# Minibinder against an AMP-binding enzyme from Actinomycetes

Target, an AMP-binding enzyme from Actinomycetes (possibly one domain of it): MVHLGRLDHQVKVRGYRVELGEIEAALRAHPGVVDAVVLAIPGDDGEVELVAACTGEVGDTDEVLTALSARLPAYMVPRTVAAFDLLPLNQNGKVDRKALGATLAGAVR

Starting design, a 72-residue minibinder: SLEEEVKELLEFLKEVVKIKGWKLVEVEIEKYRDEYGEYAVIDLEFIDKNGKPRKYTLYVDEDGYYYLEANN

The two are predicted to dock like this:
Amino acid sequence: MVHLGRLDHQVKVRGYRVELGEIEAALRAHPGVVDAVVLAIPGDDGEVELVAACTGEVGDTDEVLTALSARLPAYMVPRTVAAFDLLPLNQNGKVDRKALGATLAGAVR
Amino acid sequence: SLEEEVKELLEFLKEVVKIKGWKLVEVEIEKYRDEYGEYAVIDLEFIDKNGKPRKYTLYVDEDGYYYLEANN
Repeated sequence: MVHLGRLDHQVKVRGYRVELGEIEAALRAHPGVVDAVVLAIPGDDGEVELVAACTGEVGDTDEVLTALSARLPAYMVPRTVAAFDLLPLNQNGKVDRKALGATLAGAVR
Repeated sequence: SLEEEVKELLEFLKEVVKIKGWKLVEVEIEKYRDEYGEYAVIDLEFIDKNGKPRKYTLYVDEDGYYYLEANN
């Protein structure tokens, strides 16, 4: 094994990737959801807050959160889920996190 | 690339915290490589709207998956 990064950092980076993917997959599995992205942002209390955006015919986003709570540990359930017609995209066609995060952070008070 | 993802994430976090009245005041980046690719561990310090320091660690891989860990 040649010159790996620090093991504790490696475990966290790779574990978080799996965790976020699981949340997004659970969102995409919900009826009516087409696409989903989950963002971690600083919370007002100095902790970490998860916020989610999804597209599709989502209906009541409180029902989405309830369904997630039944499937995921509490710390993986986003604080909010917002429904959009389209996710904002950057010039490369990827989700524009800067645009999305500003909107989501403004909606969460 | 990891460098592009780090840049994008820092801009994203600055915008998010600006809405809260916070400011990003310190960034310290360390880069690593493992069998899956490159990743970065980034120490972040913000000053909140009340002047209190708020510290986080940002973990990001070269594909842009990321998370924050609170260190307060």

Every structure and every change in binding described here was computed; none was measured.

## Trial 1: L13E and Y67D

When L13E and Y67D were introduced into the working design, here the starting design, predicted binding to the target declined sharply. In the binder's helix 1, L13 had only light contact with the target's A40 and P42. Y67, in strand 4, lay against the target's Y16, L20, A40 and L50. The model could not place the variant reliably, so its new contacts are unknown. Putting acids where the neighbors are largely nonpolar probably hurt, though the two substitutions cannot be separated. The working design was kept.

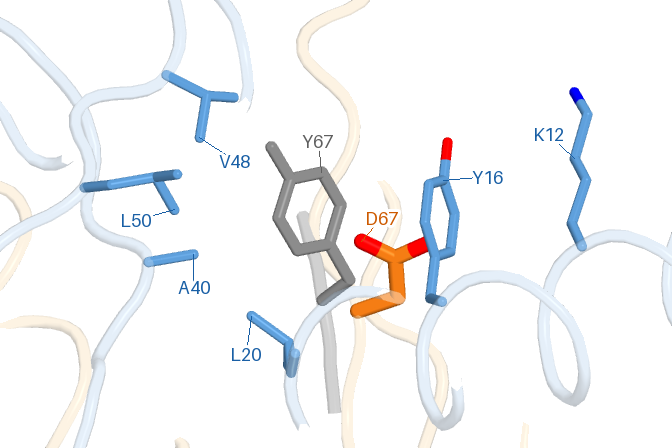
Close-up of Y67D near target residues K12, Y16, L20, A40, V48 and L50, with the old side chain in gray, the new one in orange and the target in blue. The close-ups each come from a single predicted structure, whose polar contacts are dashed; the text counts only contacts that most of the models share.

## Trial 2: E35K

Predicted binding strength for the E35K variant was about level with that of the working design. Residue 35 is in a binder loop and had no steady contact with the target, either as glutamate or as lysine. Elsewhere, the binder's D61 lost its salt bridge with the target's R14. A side chain that does not engage the target may simply matter little here. The substitution was not carried forward.

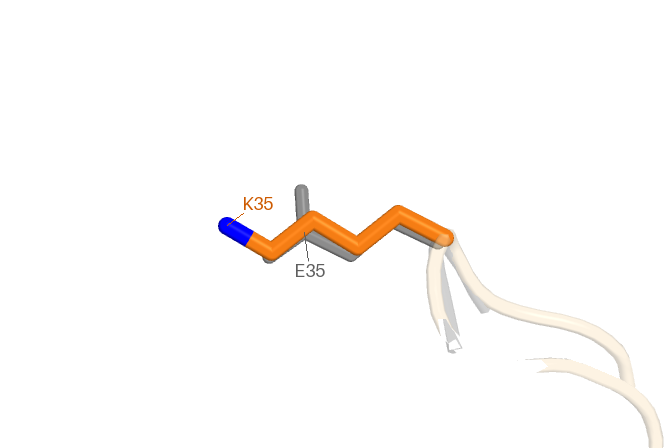
Close-up of E35K, with no target residue close enough to be drawn.

## Trial 3: I19V and Y65G

The predicted grip of the I19V and Y65G variant on the target was tighter than before. On helix 1, I19 had touched the target's A102 and A105 only lightly, while V19 rested on both more firmly. In strand 4, Y65 had lain against the target's R17; G65 kept only slight contact with V13 and R17. The smaller valine may suit the small alanines, but the pair was tested together, so neither substitution earns the credit alone. Both were carried into the working design.

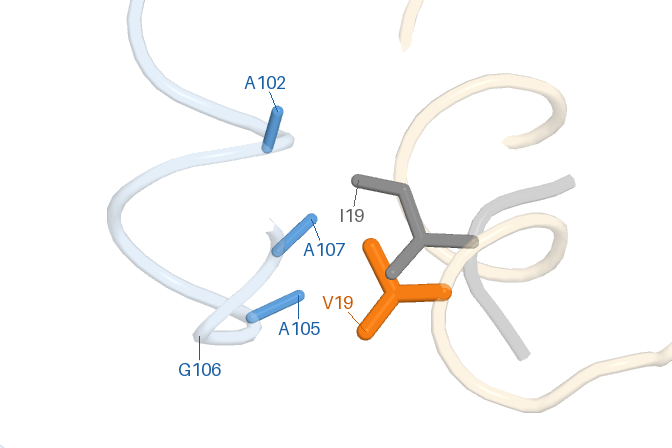
Close-up of I19V near target residues A102, A105, G106 and A107.

## Trial 4: K18R and E35R

Our calculations indicated that K18R and E35R together favored complex formation with the target. K18, on helix 1, had no steady contact before or after. E35, in its loop, had brushed the target's R6, and R35 made no steady contact. Nearby on the helix, E11 lost its salt bridge with the target's K98, while E15 gained contact with A102. These contacts do not explain the predicted gain. Both substitutions joined the working design.

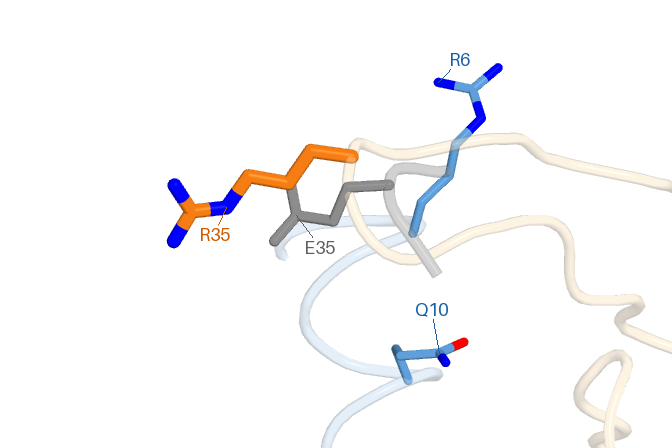
Close-up of E35R near target residues R6 and Q10.

## Trial 5: D61W and E69L

D61W and E69L together seemed to leave predicted affinity about intact. In strand 3, D61 had touched the target's V13 and formed a salt bridge with R17; W61 lay against Y16 and R17 instead. In strand 4, E69 gave up its salt bridge with the target's K12, and L69 met Y16. New contacts with the aromatic Y16 may have offset the lost charge pairs. The working design did not change.

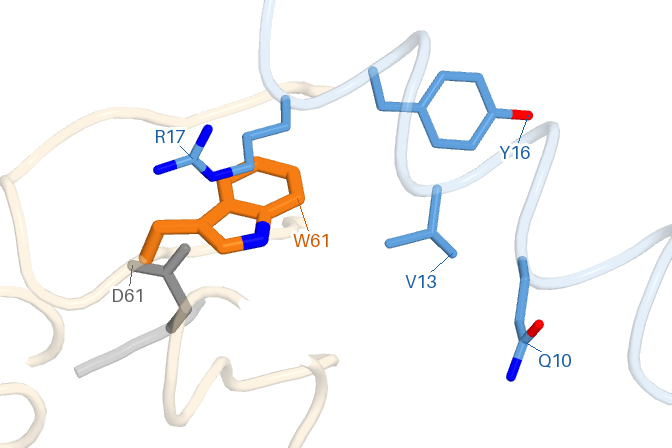
Close-up of D61W near target residues Q10, V13, Y16 and R17.

## Trial 6: D34Y and L68R

The binder with D34Y and L68R was expected to bind the target far less avidly than the working design. D34, in a loop, had only light contact with the target's R6, L7 and Q10. L68, in strand 4, sat against I41, P42 and V48. The variant's pose was too uncertain to read. A charged arginine is probably a poor match for that nonpolar patch, although D34Y may have contributed. Neither substitution was kept.

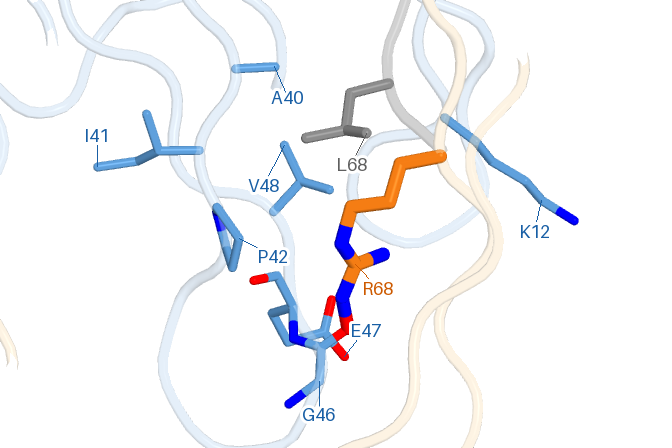
Close-up of L68R near target residues K12, A40, I41, P42, G46, E47 and V48.

## Trial 7: F12E and Y32D

When F12E and Y32D were introduced into the working design, predicted binding to the target fell steeply. On helix 1, F12 had touched the target's L39, I41, R97, K98 and G101. E12 kept R97 and K98, even forming a salt bridge with R97, but lost the other three. In strand 1, Y32 had met R6, and D32 had no steady contact. The pose also shifted, and E8 let go of R97. The new charge pair probably did not make up for the lost nonpolar contact. The working design stood.

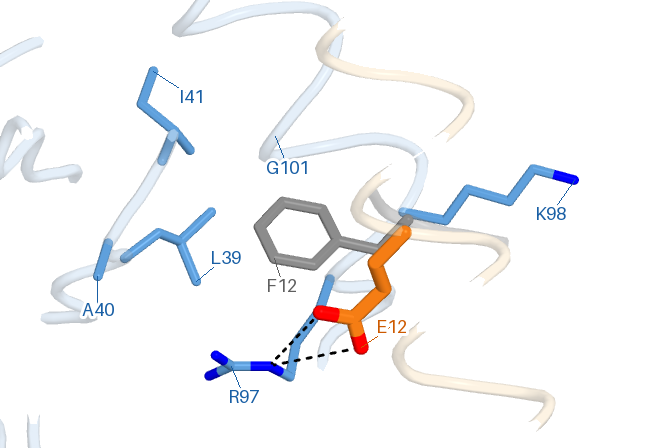
Close-up of F12E near target residues L39, A40, I41, R97, K98 and G101.

## Trial 8: Y59I

Predicted binding strength for the Y59I variant was lower than for the working design. In strand 3, Y59 had lain against the target's H9; I59 touched L7 instead. The pose shifted, and the binder's Y39 and V41 also came away from H9. Losing an aromatic side chain beside H9 may account for part of the drop. The tyrosine was retained.

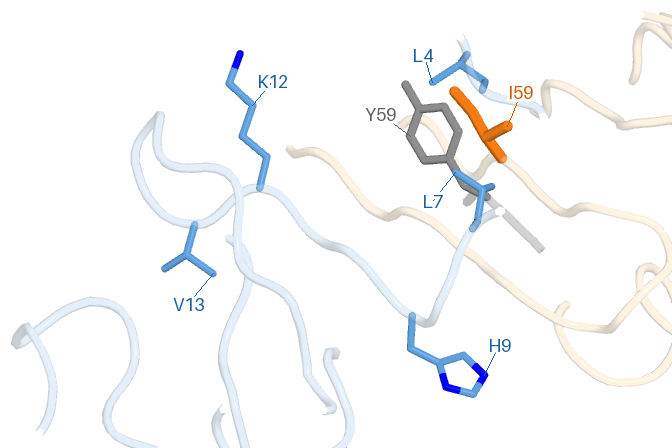
Close-up of Y59I near target residues L4, L7, H9, K12 and V13.

## Trial 9: L9Y and Y36F

The predicted grip of the L9Y and Y36F variant on the target was looser than before. On helix 1, residue 9 touched the target's R97 both as leucine and as tyrosine. In its loop, Y36 had barely met L7, whereas F36 rested on G5. The pose shifted, and E8 lost its salt bridge with R97. That lost charge pair may have contributed, but the two substitutions cannot be told apart. Neither went forward.

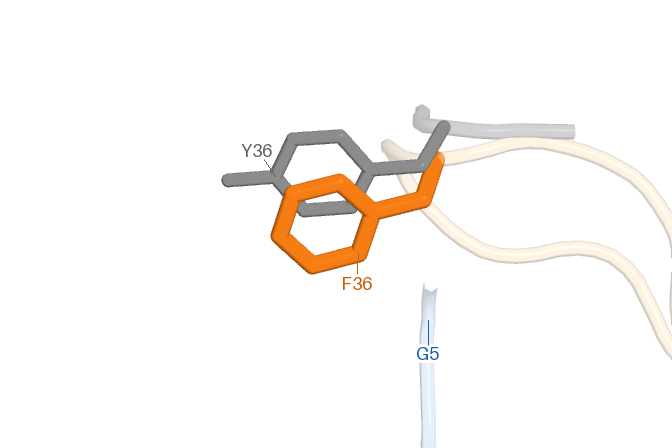
Close-up of Y36F near target residue G5.

## Trial 10: Y66F

Our calculations indicated that Y66F was roughly neutral toward complex formation with the target. In strand 4, Y66's side chain had hydrogen-bonded to the backbone of the target's A40 while also touching A40 and R97. Phenylalanine lacks the hydroxyl needed for that bond. In a shifted pose, F66 instead made backbone hydrogen bonds with D8 and Q10 and met H9 and L20. These new contacts may have compensated. The working design was unchanged.

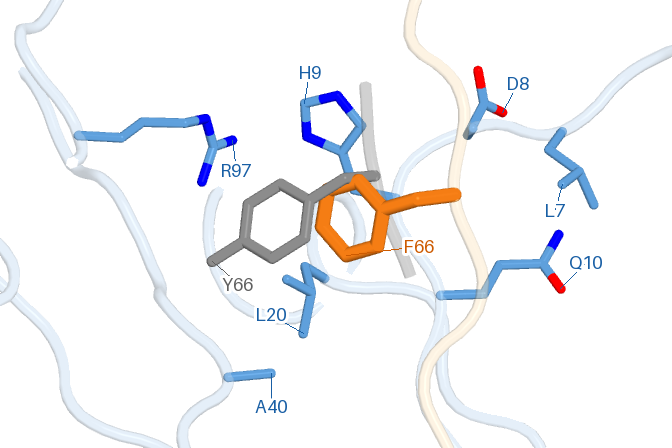
Close-up of Y66F near target residues L7, D8, H9, Q10, L20, A40 and R97.

## Trial 11: D48N

D48N seemed to enhance predicted affinity. Residue 48 is in strand 2 and had no steady contact with the target as either aspartate or asparagine. Elsewhere, the binder's Y59 gained a hydrogen bond to the target's K12, and N72 gained contact with G46. The substitution removes a negative charge, but nothing at the site itself explains the benefit. D48N was added to the working design.

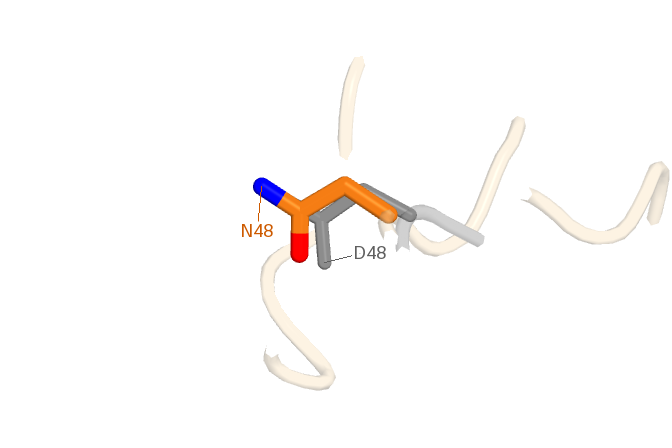
Close-up of D48N, with no target residue close enough to be drawn.

## Trial 12: L13F and E38K

The binder with L13F and E38K was expected to bind the target less avidly than the working design. On helix 1, F13 met the target's P42 more firmly than L13 had. In strand 2, E38 had made a backbone hydrogen bond to Q10, which was missing with K38. That loss may have outweighed the extra contact at P42, though the pair leaves the cause open. Both substitutions were dropped.

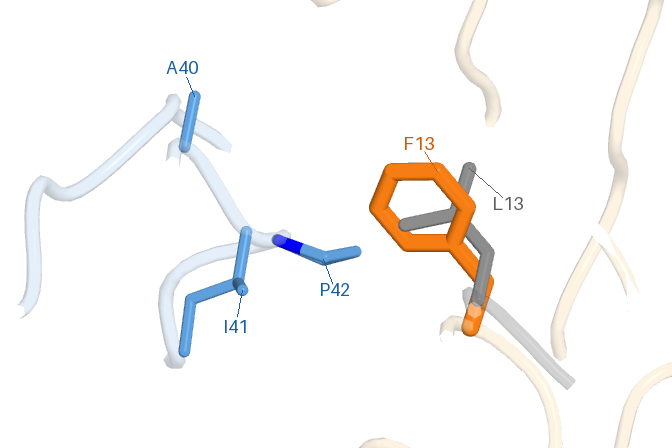
Close-up of L13F near target residues A40, I41 and P42.

## Trial 13: Y56R and Y59S

When Y56R and Y59S were introduced into the working design, predicted binding to the target declined severely. Both residues are in strand 3. Y56 had touched the target's P42, E47 and V48 and hydrogen-bonded to the backbone of G43 and E47. Y59 had touched H9 and hydrogen-bonded to K12. No reliable pose emerged for the variant. Losing two aromatic side chains at once is a likely cause, but their shares are unknown. The working design was kept.

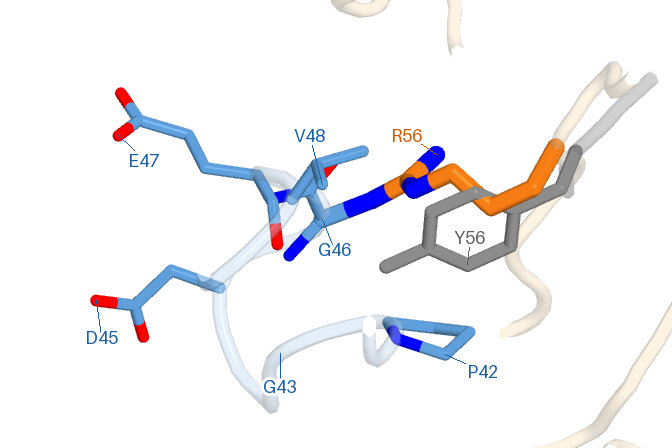
Close-up of Y56R near target residues P42, G43, D45, G46, E47 and V48.

## Trial 14: E11F and K20E

Predicted binding strength for the E11F and K20E variant was far lower than for the working design. Both positions are on helix 1. E11 had brushed the target's K98, and F11 lay against it more fully. K20 had formed a salt bridge with D44, while E20 found no steady contact. Swapping a positive charge for a negative one near an acid probably hurt, although E11F cannot be cleared. Neither was adopted.

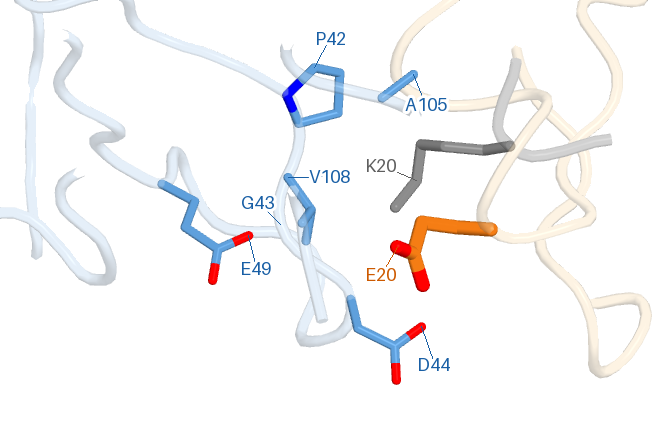
Close-up of K20E near target residues P42, G43, D44, E49, A105 and V108.

## Trial 15: D61W and L68Y

The predicted grip of the D61W and L68Y variant on the target was far looser than before. In strand 3, W61 gave up D61's salt bridge with the target's R17 and met L4 and G5. In strand 4, Y68 lost L68's contact with I41 and P42, kept V48, and gained hydrogen bonds in a shifted pose. F12 also came away from I41 and G101. The larger, more polar tyrosine may fit this patch poorly; D61W had been tolerated alongside E69L, but the pair remains unresolved. The working design stayed in place.

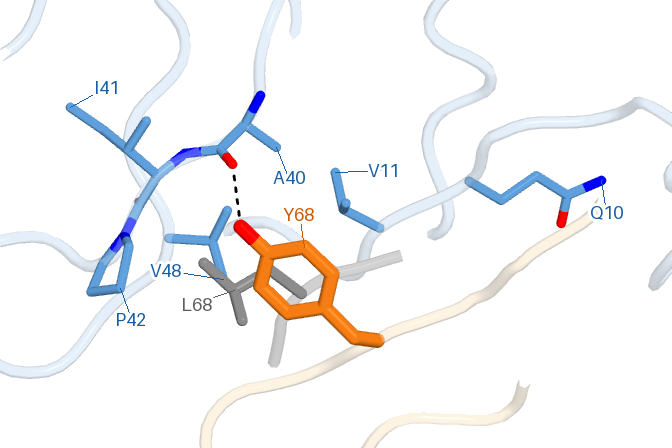
Close-up of L68Y near target residues Q10, V11, A40, I41, P42 and V48.

## Trial 16: F46E and Y59F

Our calculations indicated that F46E and Y59F together disfavored complex formation with the target. In strand 2, residue 46 had only slight contact with the target's P42, and as glutamate it also grazed G43. In strand 3, F59 still lay against H9 but lost Y59's hydrogen bond to K12. The missing hydroxyl may explain part of the decline, with F46E as a possible contributor. Both were set aside.

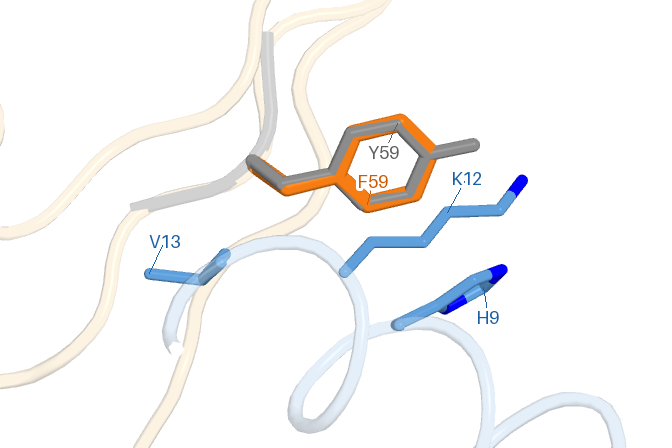
Close-up of Y59F near target residues H9, K12 and V13.

## Trial 17: E15Y

E15Y seemed to diminish predicted affinity greatly. On helix 1, residue 15 touched the target's K98 and A102 both before and after. What changed was the chemistry: tyrosine lacks the negative charge that glutamate offers beside a lysine, which may be why the variant fared so poorly. V19 also lost contact with A105. The glutamate remained.

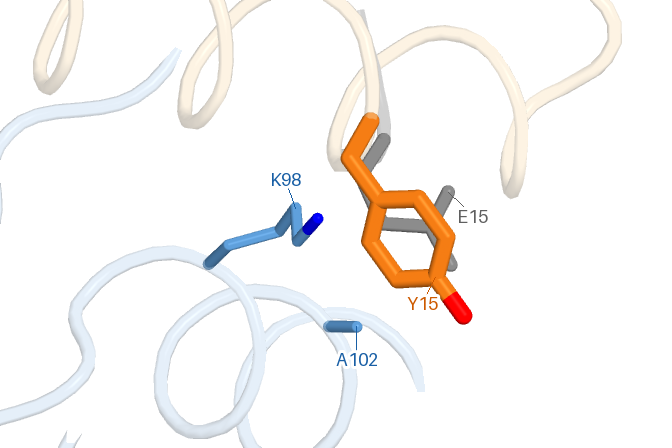
Close-up of E15Y near target residues K98 and A102.

## Trial 18: V19I and G65Y

The binder with V19I and G65Y was expected to bind the target far less avidly than the working design. This pair reversed the substitutions of trial 3. On helix 1, I19 still touched the target's A102 and A105; in strand 4, Y65 regained fuller contact with R17. The listed contacts therefore do not explain the large drop. The working design kept V19 and G65.

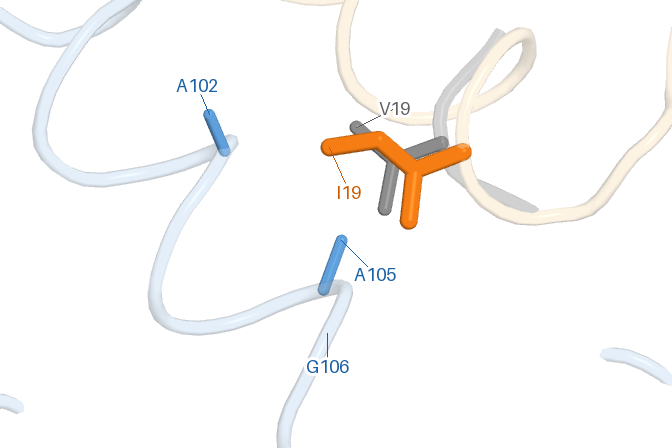
Close-up of V19I near target residues A102, A105 and G106.

## The best design

The best design overall was the one reached in trial 11. It carries I19V, Y65G, K18R, E35R and D48N, and was predicted to bind far better than the starting design.

Final design: SLEEEVKELLEFLKEVVRVKGWKLVEVEIEKYRDRYGEYAVIDLEFINKNGKPRKYTLYVDEDGGYYLEANN

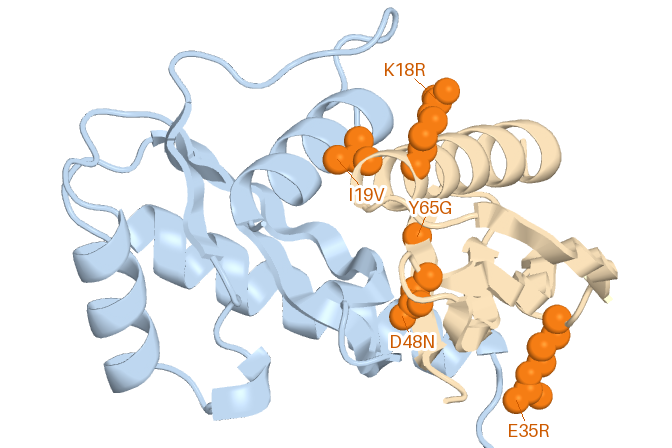
The whole final complex, with the target in pale blue, the binder in pale orange and the side chains that differ from the start as orange spheres.

## What this target wants from a binder

The predictions favor a helix with a nonpolar face and charges at chosen points. F12 and V16 cover the target's I41 and G101, while V19 meets A102 and A105. E8 pairs with R97, E15 sits beside K98, and K20 pairs with D44. E15Y, tested alone, was predicted to be costly; the warnings against F12E and K20E are less certain because each came with a partner.

On the strands, L68 suits the nonpolar patch of I41, P42 and V48, and both pairs that replaced it were predicted to do far worse. Y56 and Y59 are best left as tyrosines: Y59I alone lowered predicted binding, and Y59F and Y59S appeared only in losing pairs. Y66 looks more forgiving, since Y66F was roughly neutral. D61 and E69 offer charge partners for R17 and K12, yet losing both at once was tolerated in one pair.

Positions away from the contacts deserve attention too. D48N helped in the predictions without touching the target, and E35R helped alongside K18R, whereas E35K alone, tried in the starting design, did little. V19 and G65 are best kept together, as their separate effects are unknown. Above all, the predictions advise against placing charge in the nonpolar patch or reversing charges that already face an opposite partner.